Designing a minibinder against a bacterial DUF4440 domain-containing protein

A lone tryptophan stands out among the side chains of this site, a stretch of beta strands rich in valine, leucine and other nonpolar residues. The target is a bacterial DUF4440 domain-containing protein, possibly just one domain of it, and the binder is a 79-residue minibinder. Every structure here is a prediction, and every statement about binding is inferred from those predictions without any measurement.

Target sequence: MKVKVLSIKPLTEDVAIVLTASGAGKDATIRYEKLQTLMMIRRSDRWTCAAFQNTDMSPRAKSLYNSSQ

Starting binder sequence: MSLEEYLSTEDFDYIVKVLEFADLVRKKLRERGYKARLEEIRFEGDDAIPYYALSDGRRVVVRFTEEGPRIRIENASEN

A model of the two together, with the target as the first chain:
Amino acid sequence: MKVKVLSIKPLTEDVAIVLTASGAGKDATIRYEKLQTLMMIRRSDRWTCAAFQNTDMSPRAKSLYNSSQ
Amino acid sequence: MSLEEYLSTEDFDYIVKVLEFADLVRKKLRERGYKARLEEIRFEGDDAIPYYALSDGRRVVVRFTEEGPRIRIENASEN
Repeated sequence: MKVKVLSIKPLTEDVAIVLTASGAGKDATIRYEKLQTLMMIRRSDRWTCAAFQNTDMSPRAKSLYNSSQ
Repeated sequence: MSLEEYLSTEDFDYIVKVLEFADLVRKKLRERGYKARLEEIRFEGDDAIPYYALSDGRRVVVRFTEEGPRIRIENASEN
């Protein structure tokens, strides 16, 4: 399994939403099929994951994140 | 929560390091008197590039160089 960080959107100085894609494949080509969303929260100078969701990519998401390969 | 089933320790540590770096830059900008808000973090390969909006309309971009991270203030169309 391979993971690629797609974006980090800060909501506040202490809260960020991280979007990742994951997929399977060999060295030449990765097919991304899953999206992960992490809610990252900073408490006492430590970032931890407060919420996590793994979902299947929609057909539009698959087109977007695999078409540039 | 089953975070470890989907993200390796290395992937999670990377995300944390990116967020910590963005915190450090924000703190340095505030020490110099700038009111900076982290706007986004873009990725160029494995390089995370945070962008900040300043209250005066300028943007701050951090780029990685062979000598380490470098903070640059980009001019915006002002005045």

In the starting model, the binder meets the target with its N-terminal loop, first helix and first strand. All changes are made in the binder, and each mutant is compared with the parent, meaning the best design so far.

1. Q: What does M1F/F43H do, with one change in the N-terminal loop and one in the first strand? A: The pair is predicted to be harmful. Binder Phe1 rests against target Phe52, as Met1 does. In the strand, Phe43 covers target Val5, Ser7 and Ile8, whereas His43 keeps only Val5. A smaller, more polar ring plausibly suits this patch less well, although neither change is tested alone. The parent stays.

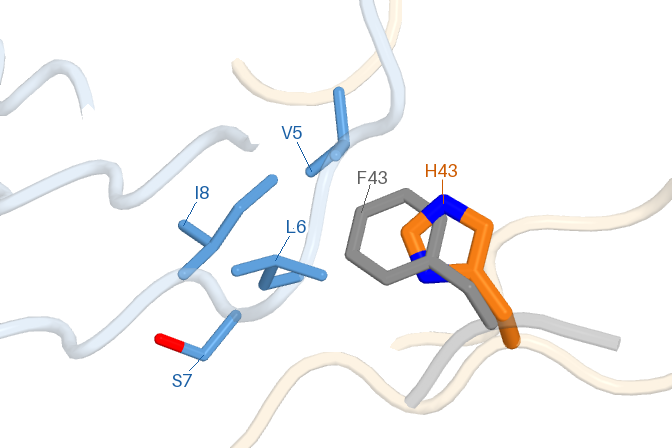
F43H beside target Val5, Leu6, Ser7 and Ile8, with the old side chain gray, the new one orange and the target's residues blue. Here and below, any dashes link polar atoms that lie close in one sampled model; the text goes by what most predictions agree on, which may be fewer bonds.

2. Q: How does I15N, in the first helix, fare? A: It is expected to reduce affinity sharply. Binder Ile15 lies against target Val18 and Met40, while Asn15 retains only Val18, and the N-terminal loop's contacts also shift. An amide needs hydrogen-bond partners that these nonpolar side chains can hardly supply, which probably makes it costly to bury. The parent keeps Ile15.

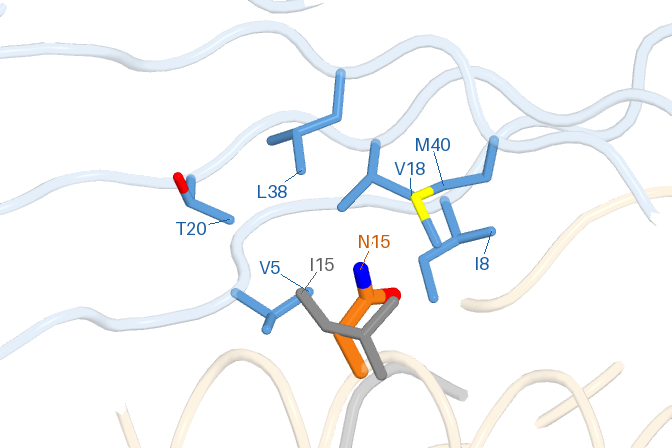
I15N among target Val5, Ile8, Val18, Thr20, Leu38 and Met40.

3. Q: What follows from R30N, farther along the helix? A: The change is predicted to be harmless. Binder Arg30 forms a salt bridge with target Glu13, and Asn30 makes no lasting contact in its place. The bridge appears dispensable, perhaps because water competes well for charges at the rim of an interface. With no gain, the change is not carried forward.

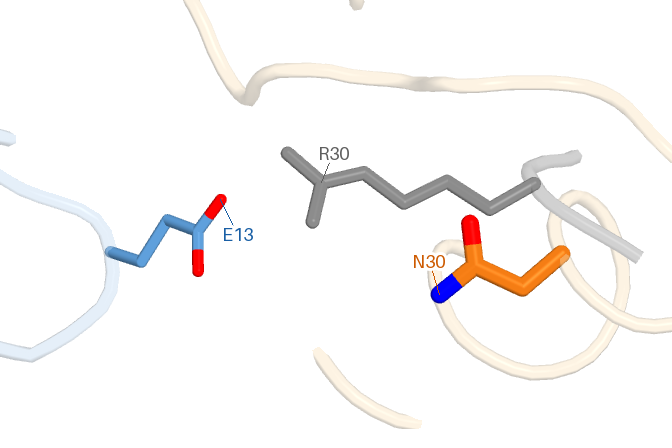
R30N and target Glu13.

4. Q: What is the effect of V16L in the same helix? A: Predicted affinity stays about level. Binder Val16 only grazes target Met40 and Trp47, and the longer Leu16 settles against the Trp47 ring. Meanwhile, binder Ile15 loses its contact with target Met40, so one nonpolar contact may simply be traded for another. The parent is unchanged.

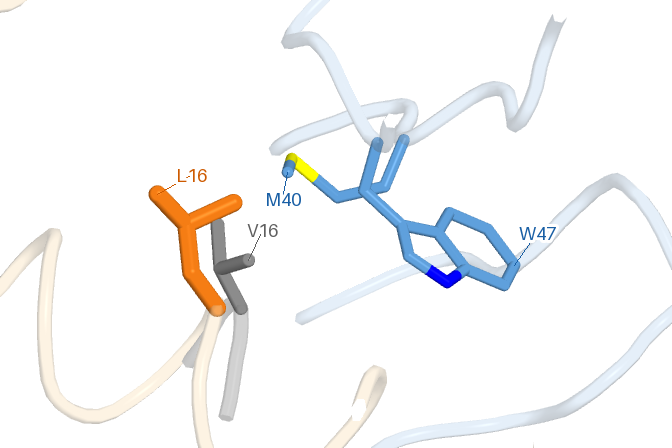
V16L next to target Met40 and Trp47.

5. Q: How does the first strand respond to I41R? A: This mutant is predicted to be very harmful. In the parent, binder Ile41 sits against target Ile8, pairing two branched hydrocarbon side chains. The mutant cannot be placed on the target reliably, so its contacts are unknown. A long, charged arginine probably fits this nonpolar spot poorly, and it might also disturb the binder's own fold. Ile41 remains.

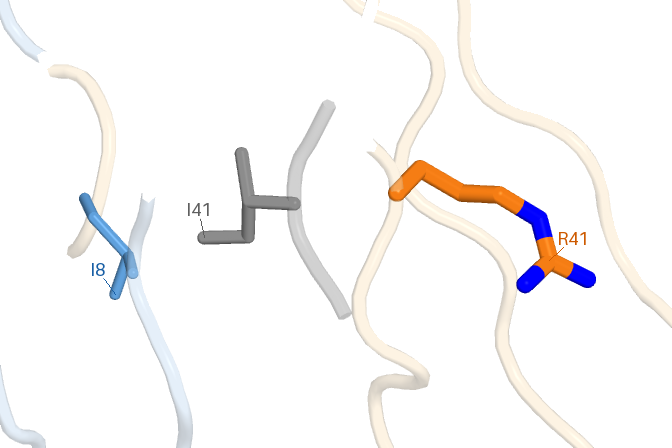
I41R near target Ile8, with the mutant laid onto the parent's pose.

6. Q: What about E39Y, in the same strand? A: No real change in affinity is expected. Binder Glu39 only skims target Pro10, and Tyr39 comes just within reach of Lys9 and Pro10. The ring seems to find too little surface to be useful, and the parent keeps its glutamate.

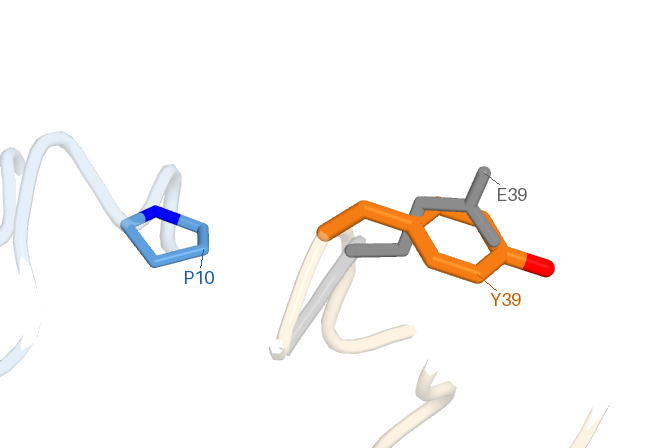
E39Y near target Pro10.

7. Q: What does R26N do in the helix? A: It is predicted to be harmless, and it is not adopted. Binder Arg26 touches target Glu13 and forms a salt bridge with it, but also lies near the like charge of target Arg42. Asn26 has no persistent partner. Removing an attraction and a repulsion together may leave the balance much as it was.

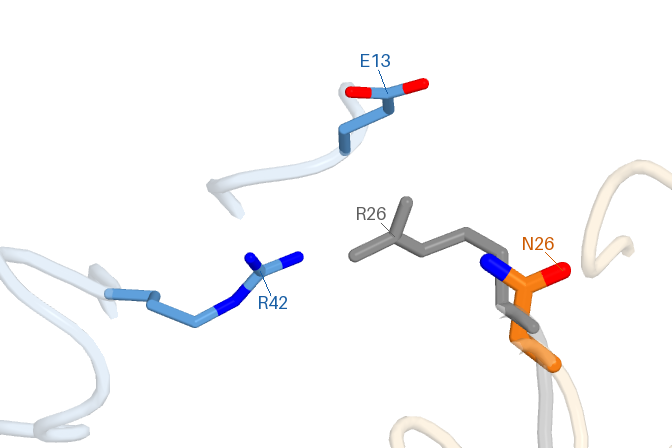
R26N with target Glu13 and Arg42.

8. Q: Does L38I, a swap of isomers in the strand, make a difference? A: Affinity is expected to hold steady. Binder Leu38 and Ile38 both lean on target Pro10, so either branching pattern seems able to meet the proline ring. Binder Ile15 also picks up target Val5, with no evident benefit. The parent retains leucine.

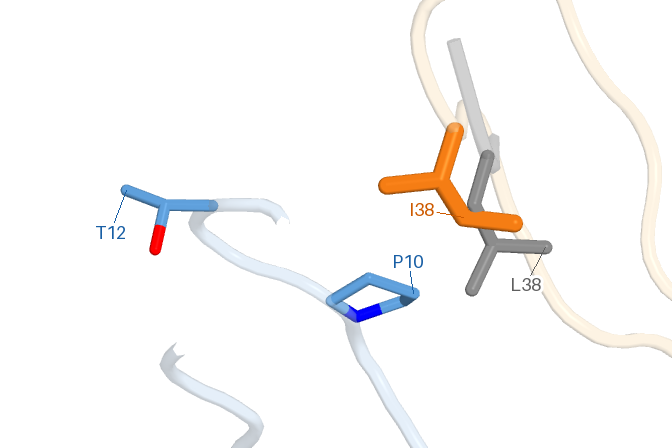
L38I beside target Pro10 and Thr12.

9. Q: What comes of E40K, a charge reversal in the strand? A: The reversal is predicted to be harmless. Binder Glu40 brushes target Pro10, and Lys40 has similarly faint contact with Ile8 and Pro10. Neither forms a salt bridge with the target, which may explain why the sign of the charge matters so little. The parent stands.

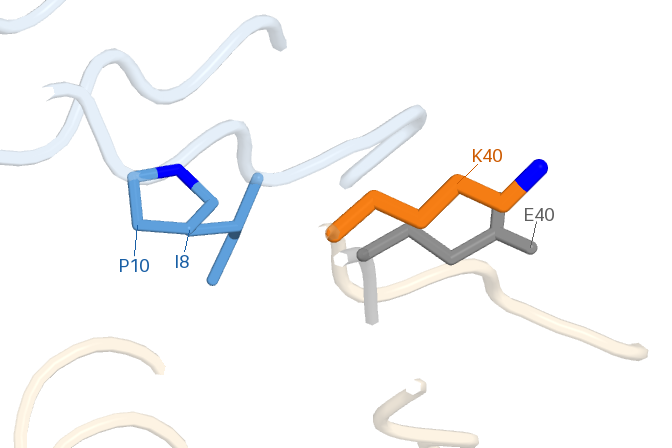
E40K near target Ile8 and Pro10.

10. Q: How does the helix change L19E turn out? A: A large reduction in affinity is expected. Binder Leu19 nestles against target Met40 and Trp47, whereas the mutant yields no trustworthy bound arrangement to inspect. The likely reason is that a carboxylate would have to shed water to enter this oily patch, with little to repay the cost. Leu19 is kept.

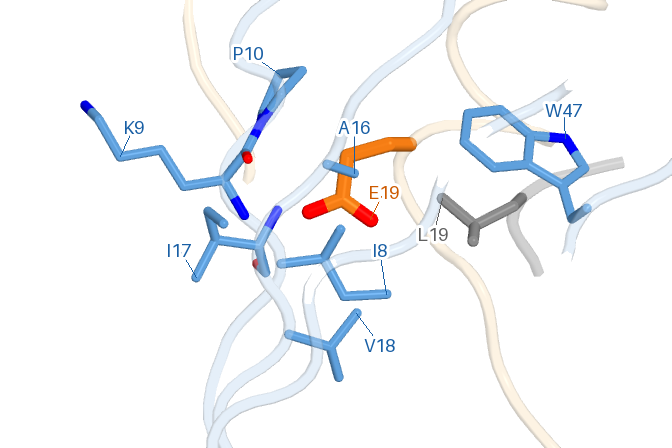
L19E near target Ile8, Pro10, Ala16, Val18 and Trp47, with the mutant laid onto the parent's pose.

11. Q: What happens with E40N in the strand? A: This change is predicted to be neutral. Binder Asn40 gives up the light touch that Glu40 has on target Pro10 and finds no replacement. Acid, base and amide all fare alike here, suggesting that the position contributes little to the interface. The parent is unchanged.

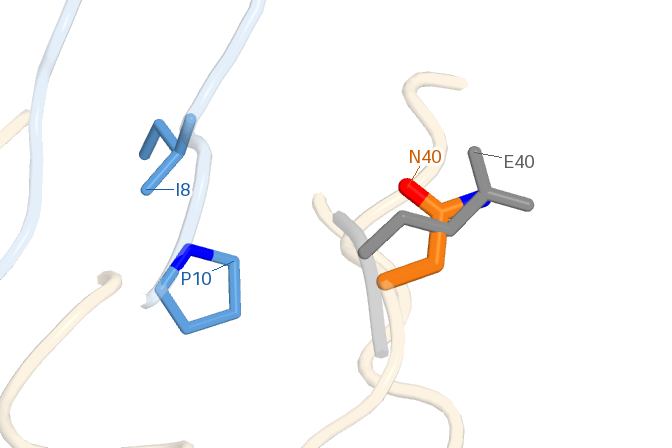
E40N near target Ile8 and Pro10.

12. Q: What is the result of R37K/R42K, both in the binder's first strand? A: Together they are expected to leave affinity about the same. Neither position engages the target consistently, as arginine or as lysine, and both keep their positive charge. Binder Tyr6 gains contact with target Gln36 without moving the outcome. Neither change is carried forward.

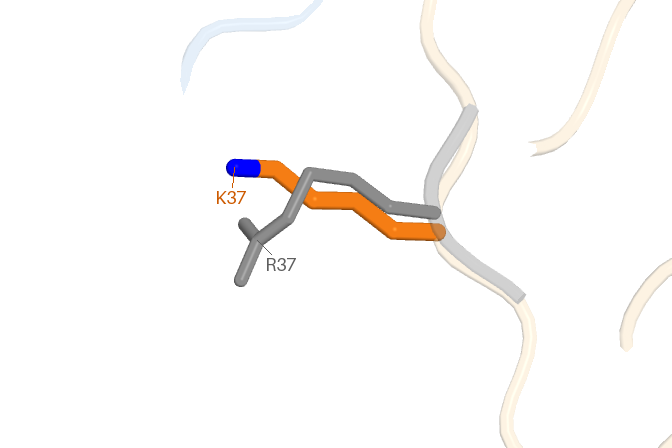
R37K, with no target residue close enough to be drawn.

13. Q: How does D23G, within the helix, compare with the parent? A: It is predicted to be harmless. Binder Asp23 touches target Arg42 and Trp47, forming a salt bridge with the arginine and a hydrogen bond with the tryptophan. Gly23 loses all of this, and glycine generally weakens helices too. The contacts do not explain the tolerance, though these polar links may be worth little more than the bonds to water they replace. The parent keeps Asp23.

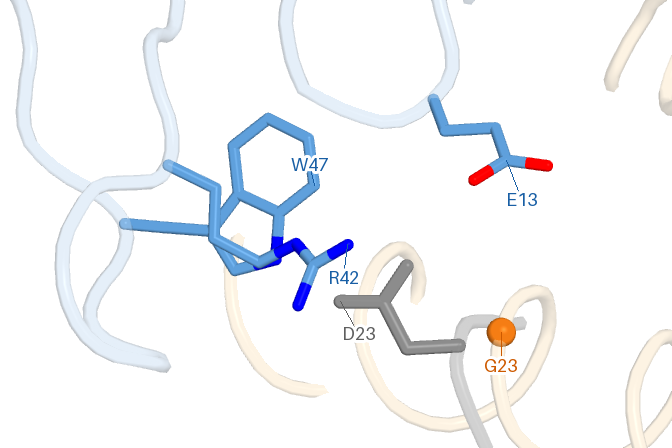
D23G with target Glu13, Arg42 and Trp47.

14. Q: What does D11F/E40L do, with one change in the helix and one in the strand? A: The pair is expected neither to enhance nor to reduce affinity appreciably. Binder Asp11 contacts target Val3, and Phe11 extends to Lys2 as well. Binder Leu40, like Glu40, only skirts target Pro10. The N-terminal loop gains some contacts and loses others. Extra nonpolar bulk at these margins brings no apparent net reward, and the parent stays.

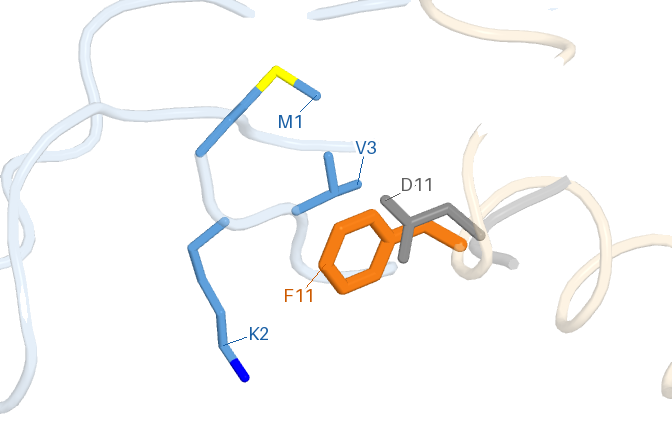
D11F beside target Met1, Lys2 and Val3.

15. Q: How does M1Y/V18M fare, altering the N-terminal loop and the helix? A: This combination is predicted to be harmful. Binder Met1 lies on target Phe52, but Tyr1 finds no stable partner. Binder Val18 sits against target Ile8, which Met18 hardly reaches despite its length. Either loss of nonpolar contact could be responsible, and the mutant cannot separate them. Both changes are dropped.

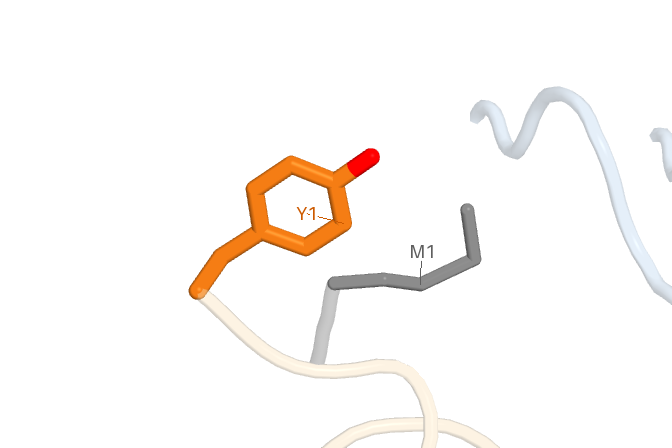
M1Y, with the old binder laid onto the new pose and no target residue close enough to be drawn.

16. Q: What is the effect of A76P, in the binder's C-terminal loop? A: It is expected to enhance affinity, and this mutant becomes the parent. Neither Ala76 nor Pro76 has a regular target contact. Elsewhere, binder Ile15 exchanges target Met40 for Val5, Leu19 reaches target Ile8, and Ile41 forms a backbone-to-backbone hydrogen bond with that same Ile8. These new contacts also appear in mutants that bring no benefit, so they do not fully explain the result. Proline restricts backbone motion and may act indirectly by steadying the binder.

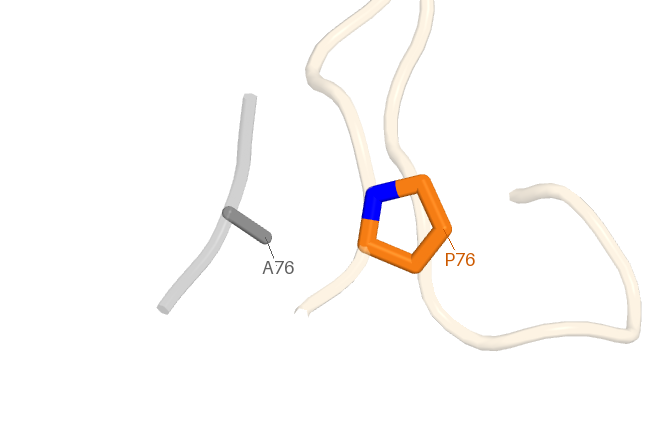
A76P, with the old binder laid onto the new pose and no target residue close enough to be drawn.

17. Q: What does L3P/V16I do in the N-terminal loop and helix of the Pro76 parent? A: The pair is predicted to be helpful, and both changes are carried forward. Binder Leu3 touches target Cys49 and Phe52, while Pro3 keeps only Phe52. Binder Ile16 meets target Trp47, as Val16 does in this parent. In the loop, binder Met1 gains target Phe52, Tyr6 hydrogen-bonds to target Asn54, and Leu7 moves from target Val3 to Gln36. Proline may set the loop in a favorable shape, or isoleucine may fit the tryptophan better, but neither change is tested alone.

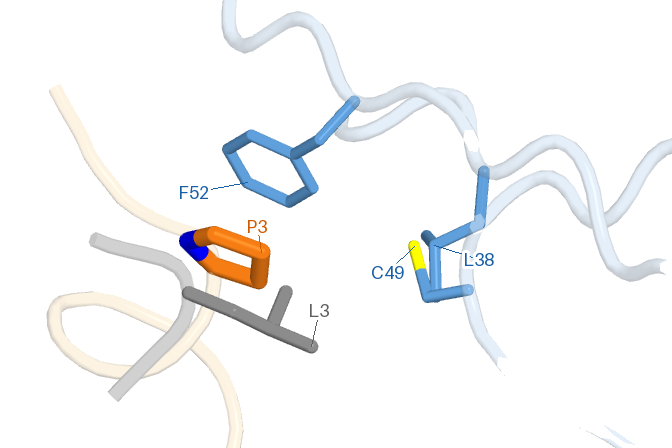
L3P near target Leu38, Cys49 and Phe52.

The best design overall carries L3P/V16I/A76P. It is expected to bind better than the starting design, and its interface is predicted with confidence.

Final binder sequence: MSPEEYLSTEDFDYIIKVLEFADLVRKKLRERGYKARLEEIRFEGDDAIPYYALSDGRRVVVRFTEEGPRIRIENPSEN

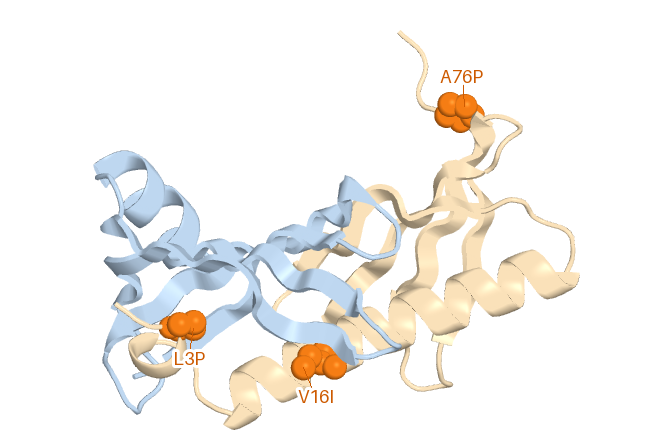
The whole final complex, with the target pale blue, the binder pale orange and the side chains that differ from the start as orange spheres.

Against this target, the predictions favor nonpolar side chains laid across the strands. The clearest cases are binder Ile15 against target Val5, Val18 and Met40, binder Leu19 against target Ile8, Met40 and Trp47, and binder Ile41 against target Ile8, where the backbones also hydrogen-bond. With less direct evidence, they favor keeping binder Phe43 over target Val5 to Ile8, along with Met1 and Val18. Binder position 38 accepts leucine or isoleucine against target Pro10, and position 16 accepts valine, leucine or isoleucine beside target Trp47.

In the best model, binder Met1, Pro3, Tyr6 and Leu7 gather around target Phe52, and Tyr6 hydrogen-bonds to target Asn54. Pro76 is favored although it lies outside the interface, and Pro3 is favored in combination with Ile16. The salt bridges from binder positions 23, 26 and 30 each appear dispensable, and the changes tried at 11, 37, 39, 40 and 42 offer no predicted gain. What the predictions most strongly advise against is a polar or charged side chain at binder position 15, 19 or 41.